Designing an antibody Fv against trehalose PTS II ABC

How does an antibody hold a surface where greasy side chains, exposed backbone and acidic groups lie side by side? This site on trehalose PTS II ABC from Ligilactobacillus acidipiscis offers all three, and each calls for different chemistry. All structures and binding effects described here are computed, with nothing measured.

Target sequence: MALMFGFKKKSSKIELLAPSDGAVIDLSDTSDPVFSTGAMGIGFGLEPTDGSIYAPVAGKVTLIAETKHAIGFETSDGLQVLIHLGIDTVELKGRAFQLDVSQGQRVQAHTKLGTMNLRQIKAAGYKTTILTVITNSGELDLDFDLTTGETQSGRSVAQVTKK

Starting design: VH: EVQLVESGGGLVQPGGSLRLSCAASGFTSFLTIAHWVRQSPGKGLEWVARIGIRSKDTRYADSVKGRFTISADTSKNTAYLQMNSLRAEDTAIYYCSRADIERFGGMHYWGQGTLVTVSS VL: DIQMTQSPILLSASVGDRVTITCRASQDIGRYLAWYQQRTNGSPRLLIYSASRLQSGVPSRFSGSRSGTDFTLTISSLQPEDEADYYCQQGYTDPQTFGAGTKVEIK

Structure prediction before any mutation:
């Protein structure tokens, strides 16, 4: 037990895992005109090679979009994380997505959430980029360290430090 | 059901300051981008600024950059526009609006506007 | 900046007429185009988002379409309450920009 007067506890570190197999890119390099500006928070893009979707964090599922293309999480550290499956994919009206989790459910990091049909999304003329953002990033004092490039689901691709 | 109410408009001399508020009520969990849009009397619409309510990401029109500051208080569900160094050409009705990220390509809800008059 | 060229500036039509307003973007904006109605002394009201999607509560006589950088708002059967100014707006990039407006008058 550290009873030393004057020492501060270290800031918590939170890992964001890759939500699918693919290539991690900077959020600003994605083609979404809103997410790429940071208007929805800091985060990253992933260009998936597989349609299986996994939780990037442990937490409570706080949001499932009616059209199943977006899932929100709240971590025990108070991060609100959103994954958005593809770009403009609300227009698919739920086609191409199957989710195996419900709002209110607690998940562990790397829990399988469901699938997105990459071929069907592309055939409809939409990009499959997965956007992962911390939607309350402006309300927290966060450092964000991203590792870009090829990855597999469940690998740590970002470290977030809550100061 | 979603309602936006602007306040804080009024008459001010050139070089003066005003702070506009935009209080939102109703269910707004997907309405995460606030905008200010102004309209001079008898004229069209001009975008002024936007903020991601929770991200705090801000963008400004060149005509107001350095003079206006947009901000948001998530706990009060309220966006603000601090207007400094006001000029006659800033005279307009100021509207706030909220955009729904799930329904891209539009400003989905609008307030009734507040008049700002900059005159000697 | 993206310029939104809206035409006509003024349109006079009778109740029941089909009305078409056009808007051209100076560059590709994808589907990130909205249409607004503003009645006299009123605030703007969203009609169409994402180029062609009807906003909740807007009558089905309103529709939007896109061909490349050309966008069209159509009122299939003009009603007296449709007398208003109409604006297009791109949400693709900052600064967000509006067309100059089209005034629709009932003969």
């Amino acid at each position: 037990m550290a009873l030393m007067f004057g020492f501060k506890k270290k800031s918590s570190k939170i890992e964001l895992l890759a939500p699918s197999d693919g290539a991690v890119i900077d959020l600003s390099d994605t083609s979404d005109p809103v997410f790429s500006t940071g208007a929805m928070g800091i985060g990253f893009g992933l260009e998936p090679t597989d349609g299986s979707i996994y939780a990037p964090v442990a937490g409570k599922v706080t949001l499932i979009a009616e059209t199943k293309h977006a899932i929100g999480f709240e971590t025990s550290d108070g991060l609100q994380v959103l994954i958005h499956l593809g770009i403009d994919t609300v227009e698919l009206k739920g086609r191409a997505f199957q989710l195996d989790v419900s709002q209110g459910q607690r998940v562990q990091a790397h829990t399988k959430l469901g699938t997105m049909n990459l071929r069907q999304i592309k055939a409809a003329g939409y990009k499959t980029t997965i956007l992962t953002v911390i939607t309350n990033s402006g309300e927290l004092d966060l450092d964000f360290d991203l590792t870009t490039g090829e990855t597999q689901s469940g690998r740590s691709v970002a470290q977030v430090t809550k100061k | 059901e979603v309602q936006l109410v602007e306040s804080g408009g009024g008459l001010v001399q050139p070089g003066g300051s005003l702070r506009l508020s935009c209080a939102a009520s109703g269910f707004t969990s997907f309405l995460t981008i606030a905008h200010w849009v102004r309209q001079s009397p008898g004229k069209g619409l001009e975008w002024v600024a936007r903020i991601g309510i929770r991200s705090k990401d801000t963008r400004y029109a060149d005509s107001v950059k350095g003079r206006f500051t947009i901000s948001a208080d998530t706990s009060k569900n309220t966006a603000y526009l601090q207007m400094n160094s006001l000029r006659a050409e800033d005279t307009a009705i100021y509207y706030c609006s909220r955009a729904d990220i799930e329904r891209f390509g539009g400003m989905h809800y609008w307030g009734q506007g507040t008049l700002v008059t900059v005159s000697s | 900046d993206i310029q939104m060229t809206q035409s006509p500036i003024l349109l006079s039509a009778s109740v029941g007429d089909r009305v078409t307003i056009t808007c051209r973007a100076s560059q590709d904006i994808g589907r990130y185009l909205a249409w607004y109605q503003q009645r006299t002394n009123g605030s703007p009201r969203l009609l169409i988002y994402s180029a062609s999607r009807l906003q909740s509560g807007v009558p089905s006589r309103f529709s939007g379409s896109r061909s490349g950088t050309d966008f069209t708002l159509t009122i299939s059967s003009l009603q007296p309450e449709d007398e208003a100014d109409y604006y297009c707006q791109q949400g693709y990039t900052d600064p967000q920009t509006f067309g100059a407006g089209t005034k629709v008058e009932i003969k």

Binder residues carry HC (heavy chain) or LC (light chain), and all others belong to the target. Numbering runs sequentially along each chain. Each swap is made on, and compared with, the best design so far.

1. What does F104S do in HC CDR3, where the phenylalanine rests against Asp88, Val90 and Glu91? The design ranks about the same, and the swap is dropped. Serine only grazes Asp88, so the ring's packing seems to contribute little in this setting.

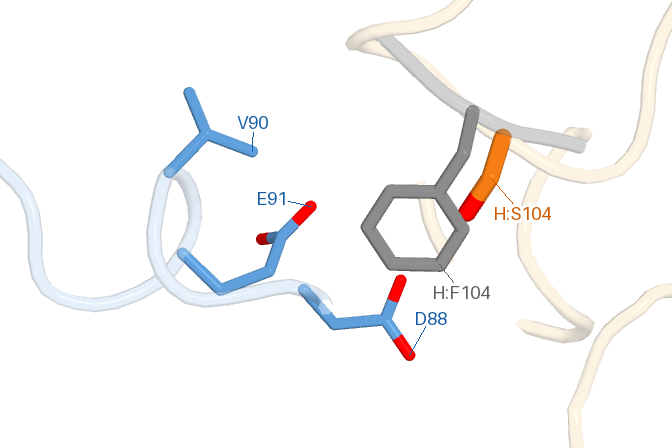
HC F104S near Asp88, Val90 and Glu91, with the old side chain gray, the new one orange and target residues blue. Only one of the repeated predictions is pictured each time, with dashes for its possible hydrogen bonds; the text follows the consensus of the predictions, so the two can differ.

2. HC Arg54, in CDR2, hydrogen-bonds to Gln80, packs against Asn136 and Glu139, and forms a salt bridge with Glu139. What follows from R54G? The swap is expected to enhance affinity and is carried forward. Glycine retains the backbone hydrogen bond to Gly138, HC Lys56 takes over the salt bridge, and HC Phe104 reaches Phe35. A smaller, more flexible residue may let the loop settle while a neighbour supplies the charge.

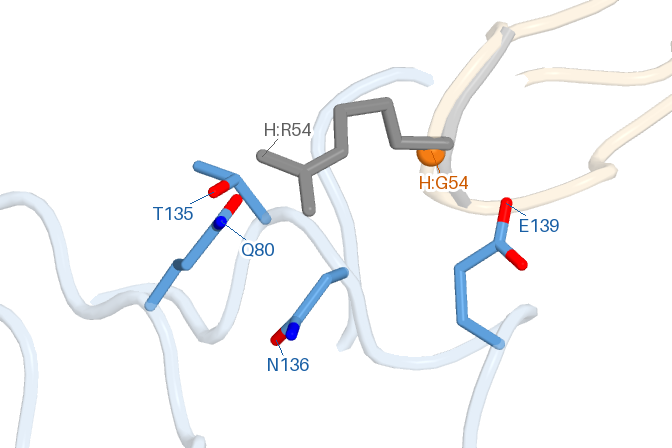
HC R54G with Gln80, Thr135, Asn136 and Glu139.

3. How does R53Y fare in LC CDR2, where arginine packs and pairs with Glu91 but lies near the positive Lys93? The modelled interaction holds level, and arginine stays. Tyrosine still packs against Glu91, and losing the attraction may be offset by losing the repulsion.

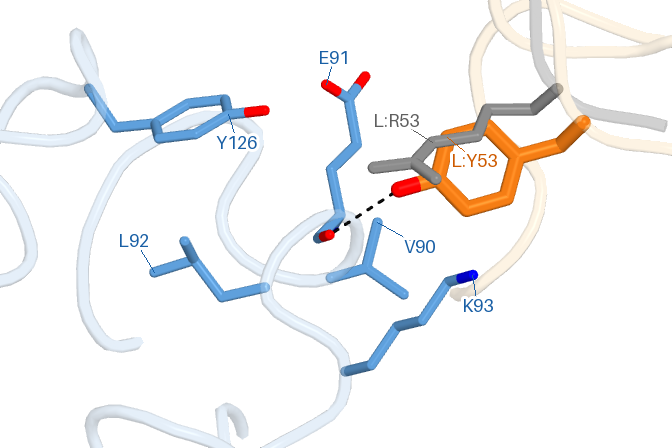
LC R53Y with Val90, Glu91 and Lys93.

4. LC Ser50, also in CDR2, only brushes Glu91. What happens with S50E? The design ranks lower, so serine remains. Glutamate brings negative charge close to Asp88 and Glu91. Repulsion is a likely cost, and the added bulk may be another.

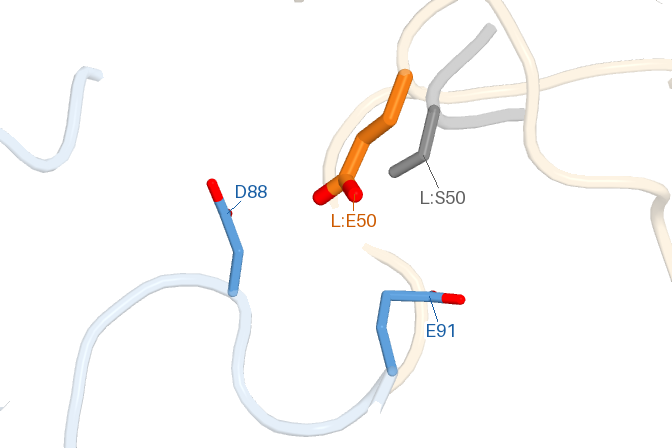
LC S50E with Asp88 and Glu91.

5. What about S55N in HC CDR2, where serine hydrogen-bonds to the backbone of Ala39? The modelled interaction gets much weaker, and the swap is discarded. No reliable binding arrangement emerges, so there are no new contacts to read. Asparagine can also form hydrogen bonds, which suggests that the trouble is its size.

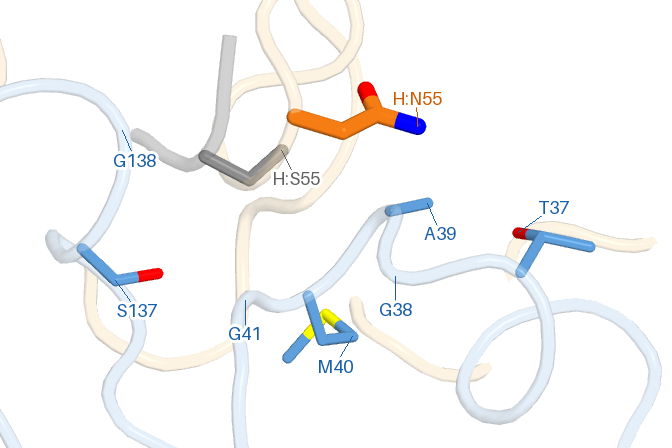
HC S55N with Gly38, Ala39, Met40 and Gly138.

6. LC Tyr32, in CDR1, packs against Pro33 and Asp88 and hydrogen-bonds to the latter. Where does Y32E lead? It is expected to reduce affinity sharply and is set aside. The complex cannot be modelled with confidence. Losing both ring and hydroxyl probably hurts, and an acid beside Asp88 could add to the damage.

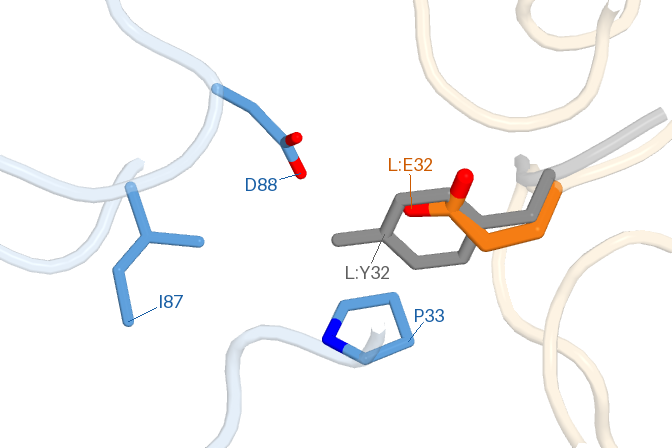
LC Y32E with Pro33, Ile87 and Asp88.

7. HC Arg103, in CDR3, has no lasting contact with the target. What does R103G bring? The design ranks higher and becomes the best design so far, now carrying HC R54G+R103G. Glycine makes no steady contact either, but HC Phe104 shifts from Val34 and Phe35 to Asp88, Val90 and Glu91, while LC Arg53 loses its packing on Glu91. The benefit looks indirect, perhaps through the shape of the loop.

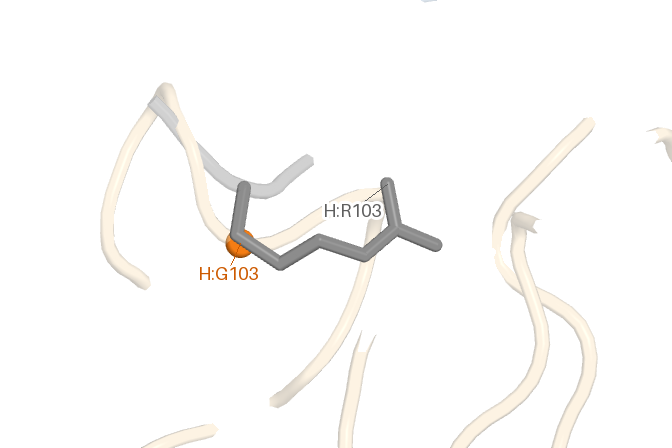
HC R103G, with no target residue near enough to draw.

8. How does D57N play out in HC CDR2, where aspartate lies against Gly38 and Ala39? Predicted affinity is essentially unchanged, and aspartate stays. Asparagine preserves the packing and adds a hydrogen bond to the Thr37 backbone. Shape appears to matter more than charge here.

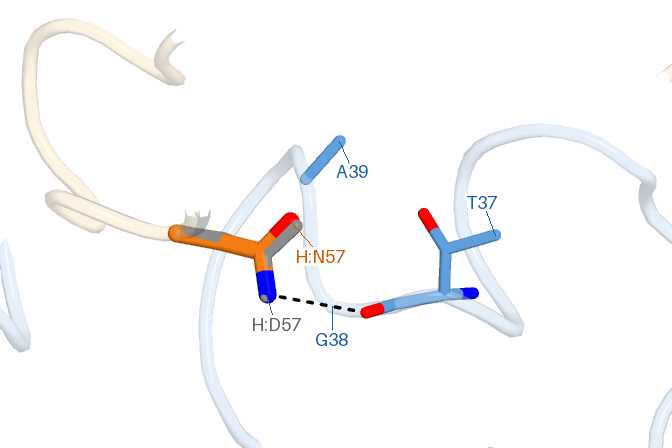
HC D57N with Thr37, Gly38 and Ala39.

9. What does Y32I do to LC CDR1, where tyrosine packs on Pro33 and hydrogen-bonds to Asp88? The modelled interaction gets weaker, so tyrosine is retained. Isoleucine still meets Pro33 but cannot make the hydrogen bond, and HC Phe104 slips from Asp88 and Val90 toward Val34. A greasy side chain seems to do only part of the job.

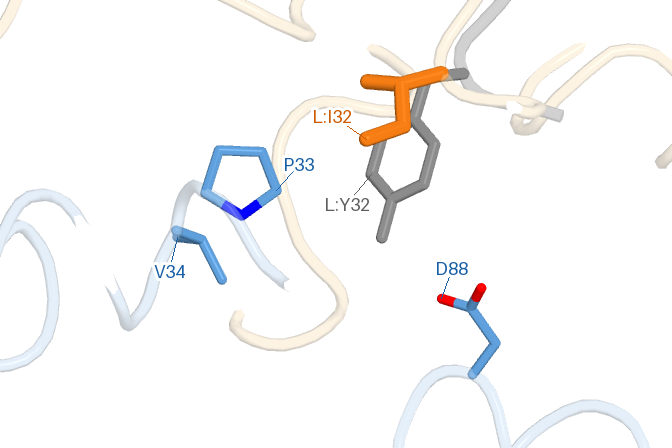
LC Y32I with Pro33, Val34 and Asp88.

10. HC Ser29, in CDR1, lightly touches Leu63. What comes of S29D? The ranking barely moves, and the swap is left behind. Aspartate finds no steady partner. HC Leu31 and HC Ile33 gain packing, while HC Phe30, HC Thr32 and HC Arg50 lose contacts, in what may be an even trade.

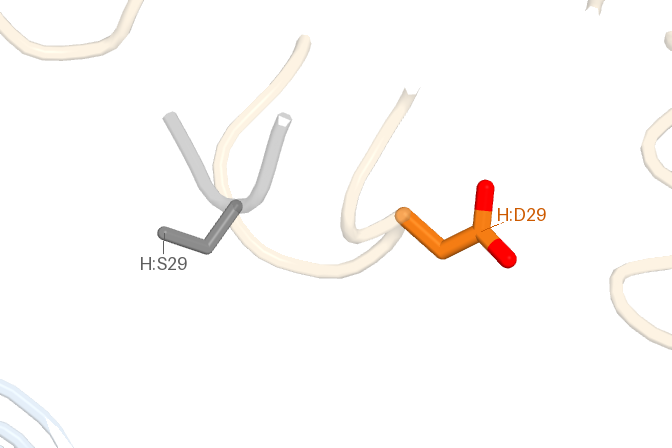
HC S29D, with the old binder overlaid on the new pose and no target residue near enough to draw.

11. What happens when T32G removes the HC CDR1 side chain that packs against Met40? Affinity is expected to stay much the same, and threonine remains. Glycine hardly reaches Met40, but HC Leu31 picks up Thr135 and HC Ile33 picks up Ala39. These may compensate, even though HC Phe30 and HC Arg50 also lose contacts.

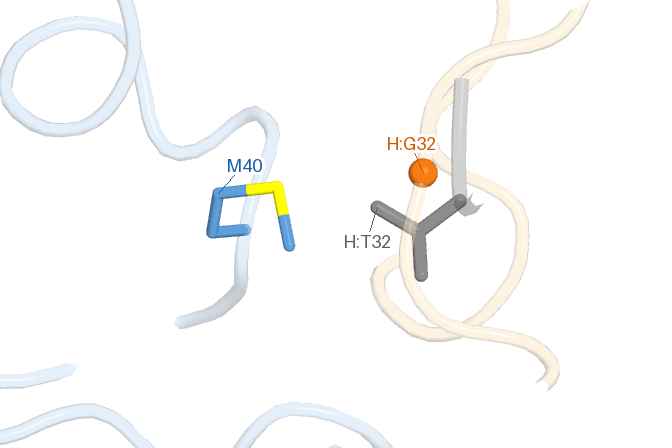
HC T32G with Met40.

12. How does Y32R compare with the LC CDR1 tyrosine that touches Pro33 and bonds to Asp88? The design ranks far lower and is dropped. Arginine keeps the Pro33 packing and forms salt bridges with the target's Asp32 and Asp88, so the contacts do not explain the fall. Since glutamate and isoleucine also cost rank, the site may need a rigid ring with a hydroxyl.

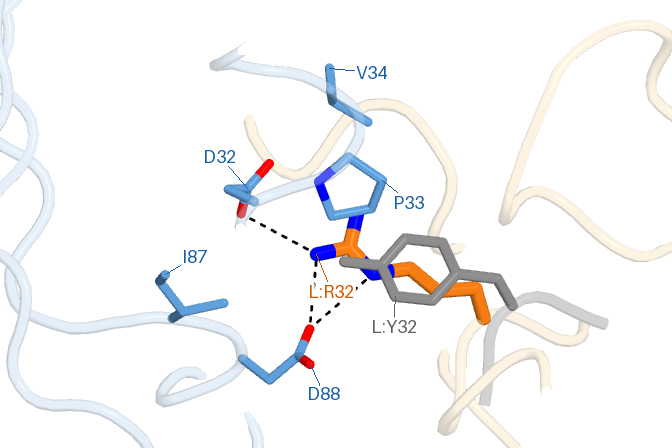
LC Y32R with the target's Asp32, Pro33 and Asp88.

13. LC Arg53 still pairs with Glu91 near Lys93. What does R53Y do now that HC Gly103 is present? The modelled interaction again holds steady, and the swap is not kept. This time tyrosine hydrogen-bonds to Glu91, apparently an adequate substitute for the salt bridge.

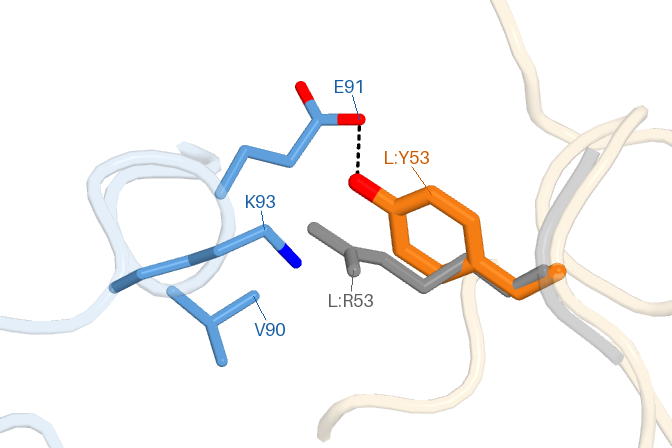
LC R53Y with Val90, Glu91 and Lys93.

14. And S50T, at the LC CDR2 serine that skims Glu91? It is expected to reduce affinity, so serine stays. Threonine makes the same faint contact, which leaves the cause unclear. Elsewhere, packing shifts, with HC Phe104 leaving Asp88 and HC Thr32 leaving Met40. Glutamate and threonine are both larger than serine, so space may be limited.

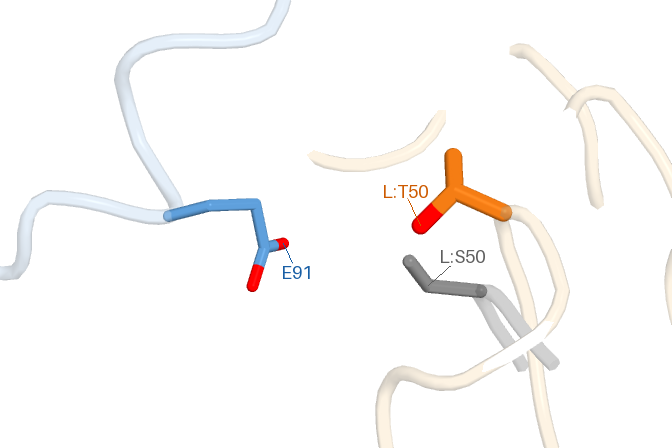
LC S50T with Glu91.

15. What is the effect of R53S, which shortens the LC CDR2 arginine that bridges to Glu91 beside Lys93? The design ranks on a par with the best design so far, which stands. Serine scarcely reaches Glu91. As with tyrosine, this suggests that the salt bridge offers little net gain so near a like charge.

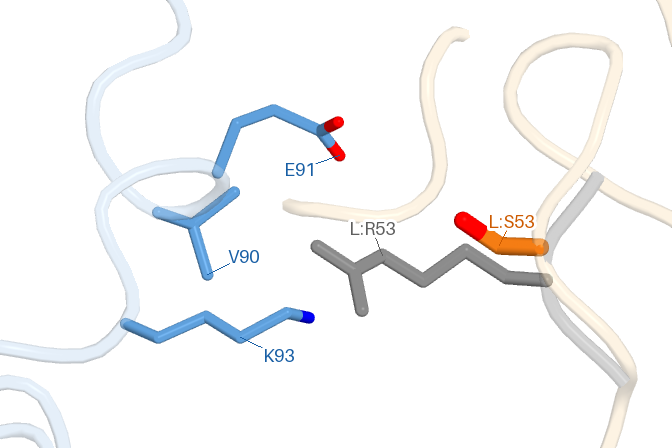
LC R53S with Val90, Glu91 and Lys93.

16. HC Ile53, in CDR2, makes only glancing contact with Glu139. What does I53L do? The modelled interaction is about as strong as before, and isoleucine stays. Leucine is equally distant, and HC Leu31 replaces HC Thr32 against Met40. Two similar side chains seem interchangeable at this fringe position.

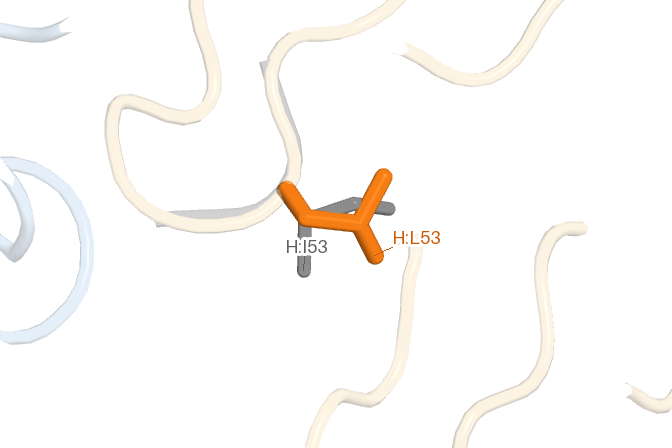
HC I53L, with no target residue near enough to draw.

17. HC Ser55, in CDR2, now hydrogen-bonds to the backbones of Gly38 and Ala39, and its own backbone bonds to that of Thr135. What follows from S55L? The design ranks far lower, and serine is kept. Leucine packs against Ile42 but loses those bonds, while HC Asp57 and HC Arg59 lose their hold on Thr37 through Ala39. Together with asparagine, this points to a tight spot where extra bulk displaces the loop.

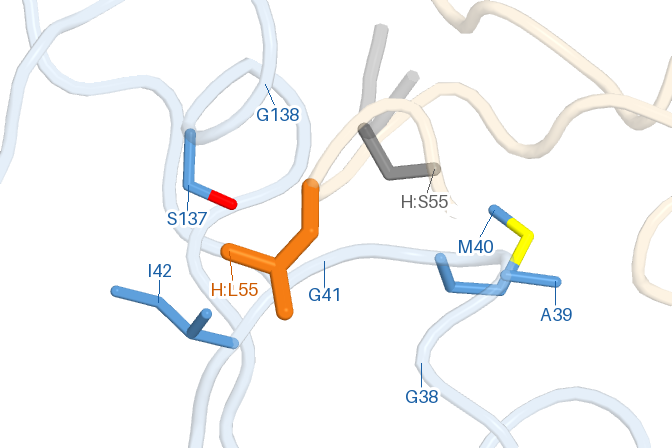
HC S55L with Gly38, Ala39, Met40 and Ile42.

The best design overall carries HC R54G+R103G. It ranks far higher than the starting design, and its interface is predicted with confidence.

Final design: VH: EVQLVESGGGLVQPGGSLRLSCAASGFTSFLTIAHWVRQSPGKGLEWVARIGIGSKDTRYADSVKGRFTISADTSKNTAYLQMNSLRAEDTAIYYCSRADIEGFGGMHYWGQGTLVTVSS VL: DIQMTQSPILLSASVGDRVTITCRASQDIGRYLAWYQQRTNGSPRLLIYSASRLQSGVPSRFSGSRSGTDFTLTISSLQPEDEADYYCQQGYTDPQTFGAGTKVEIK

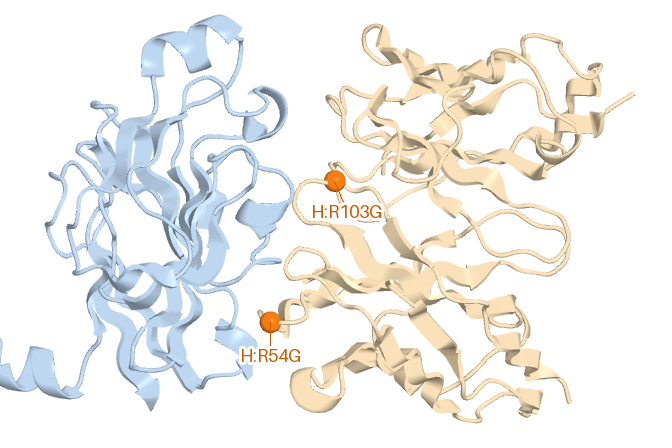
The final complex, with the target pale blue, the binder pale orange and the changed positions as orange spheres.

What does this target want from a binder? The predictions favor a small serine at HC 55, bonding to the backbone of Gly38 and Ala39, and tyrosine at LC 32, covering Pro33 and bonding to Asp88. These are the most sensitive positions tested. They also favor serine at LC 50 and glycine over arginine at HC 54 and HC 103, with HC Lys56 pairing with Glu139.

In the model, HC Arg50 and HC Arg59 bond to Thr37, HC Ile101 packs on Met40, and HC Glu102 bonds to His69 and His84, though no swap tests their worth. HC 29, 32, 53, 57 and 104 and LC 53 tolerate the replacements tried.

The predictions argue against enlarging HC 55 or LC 50, placing acids beside Asp88 and Glu91, or trading LC Tyr32 away, even for new salt bridges.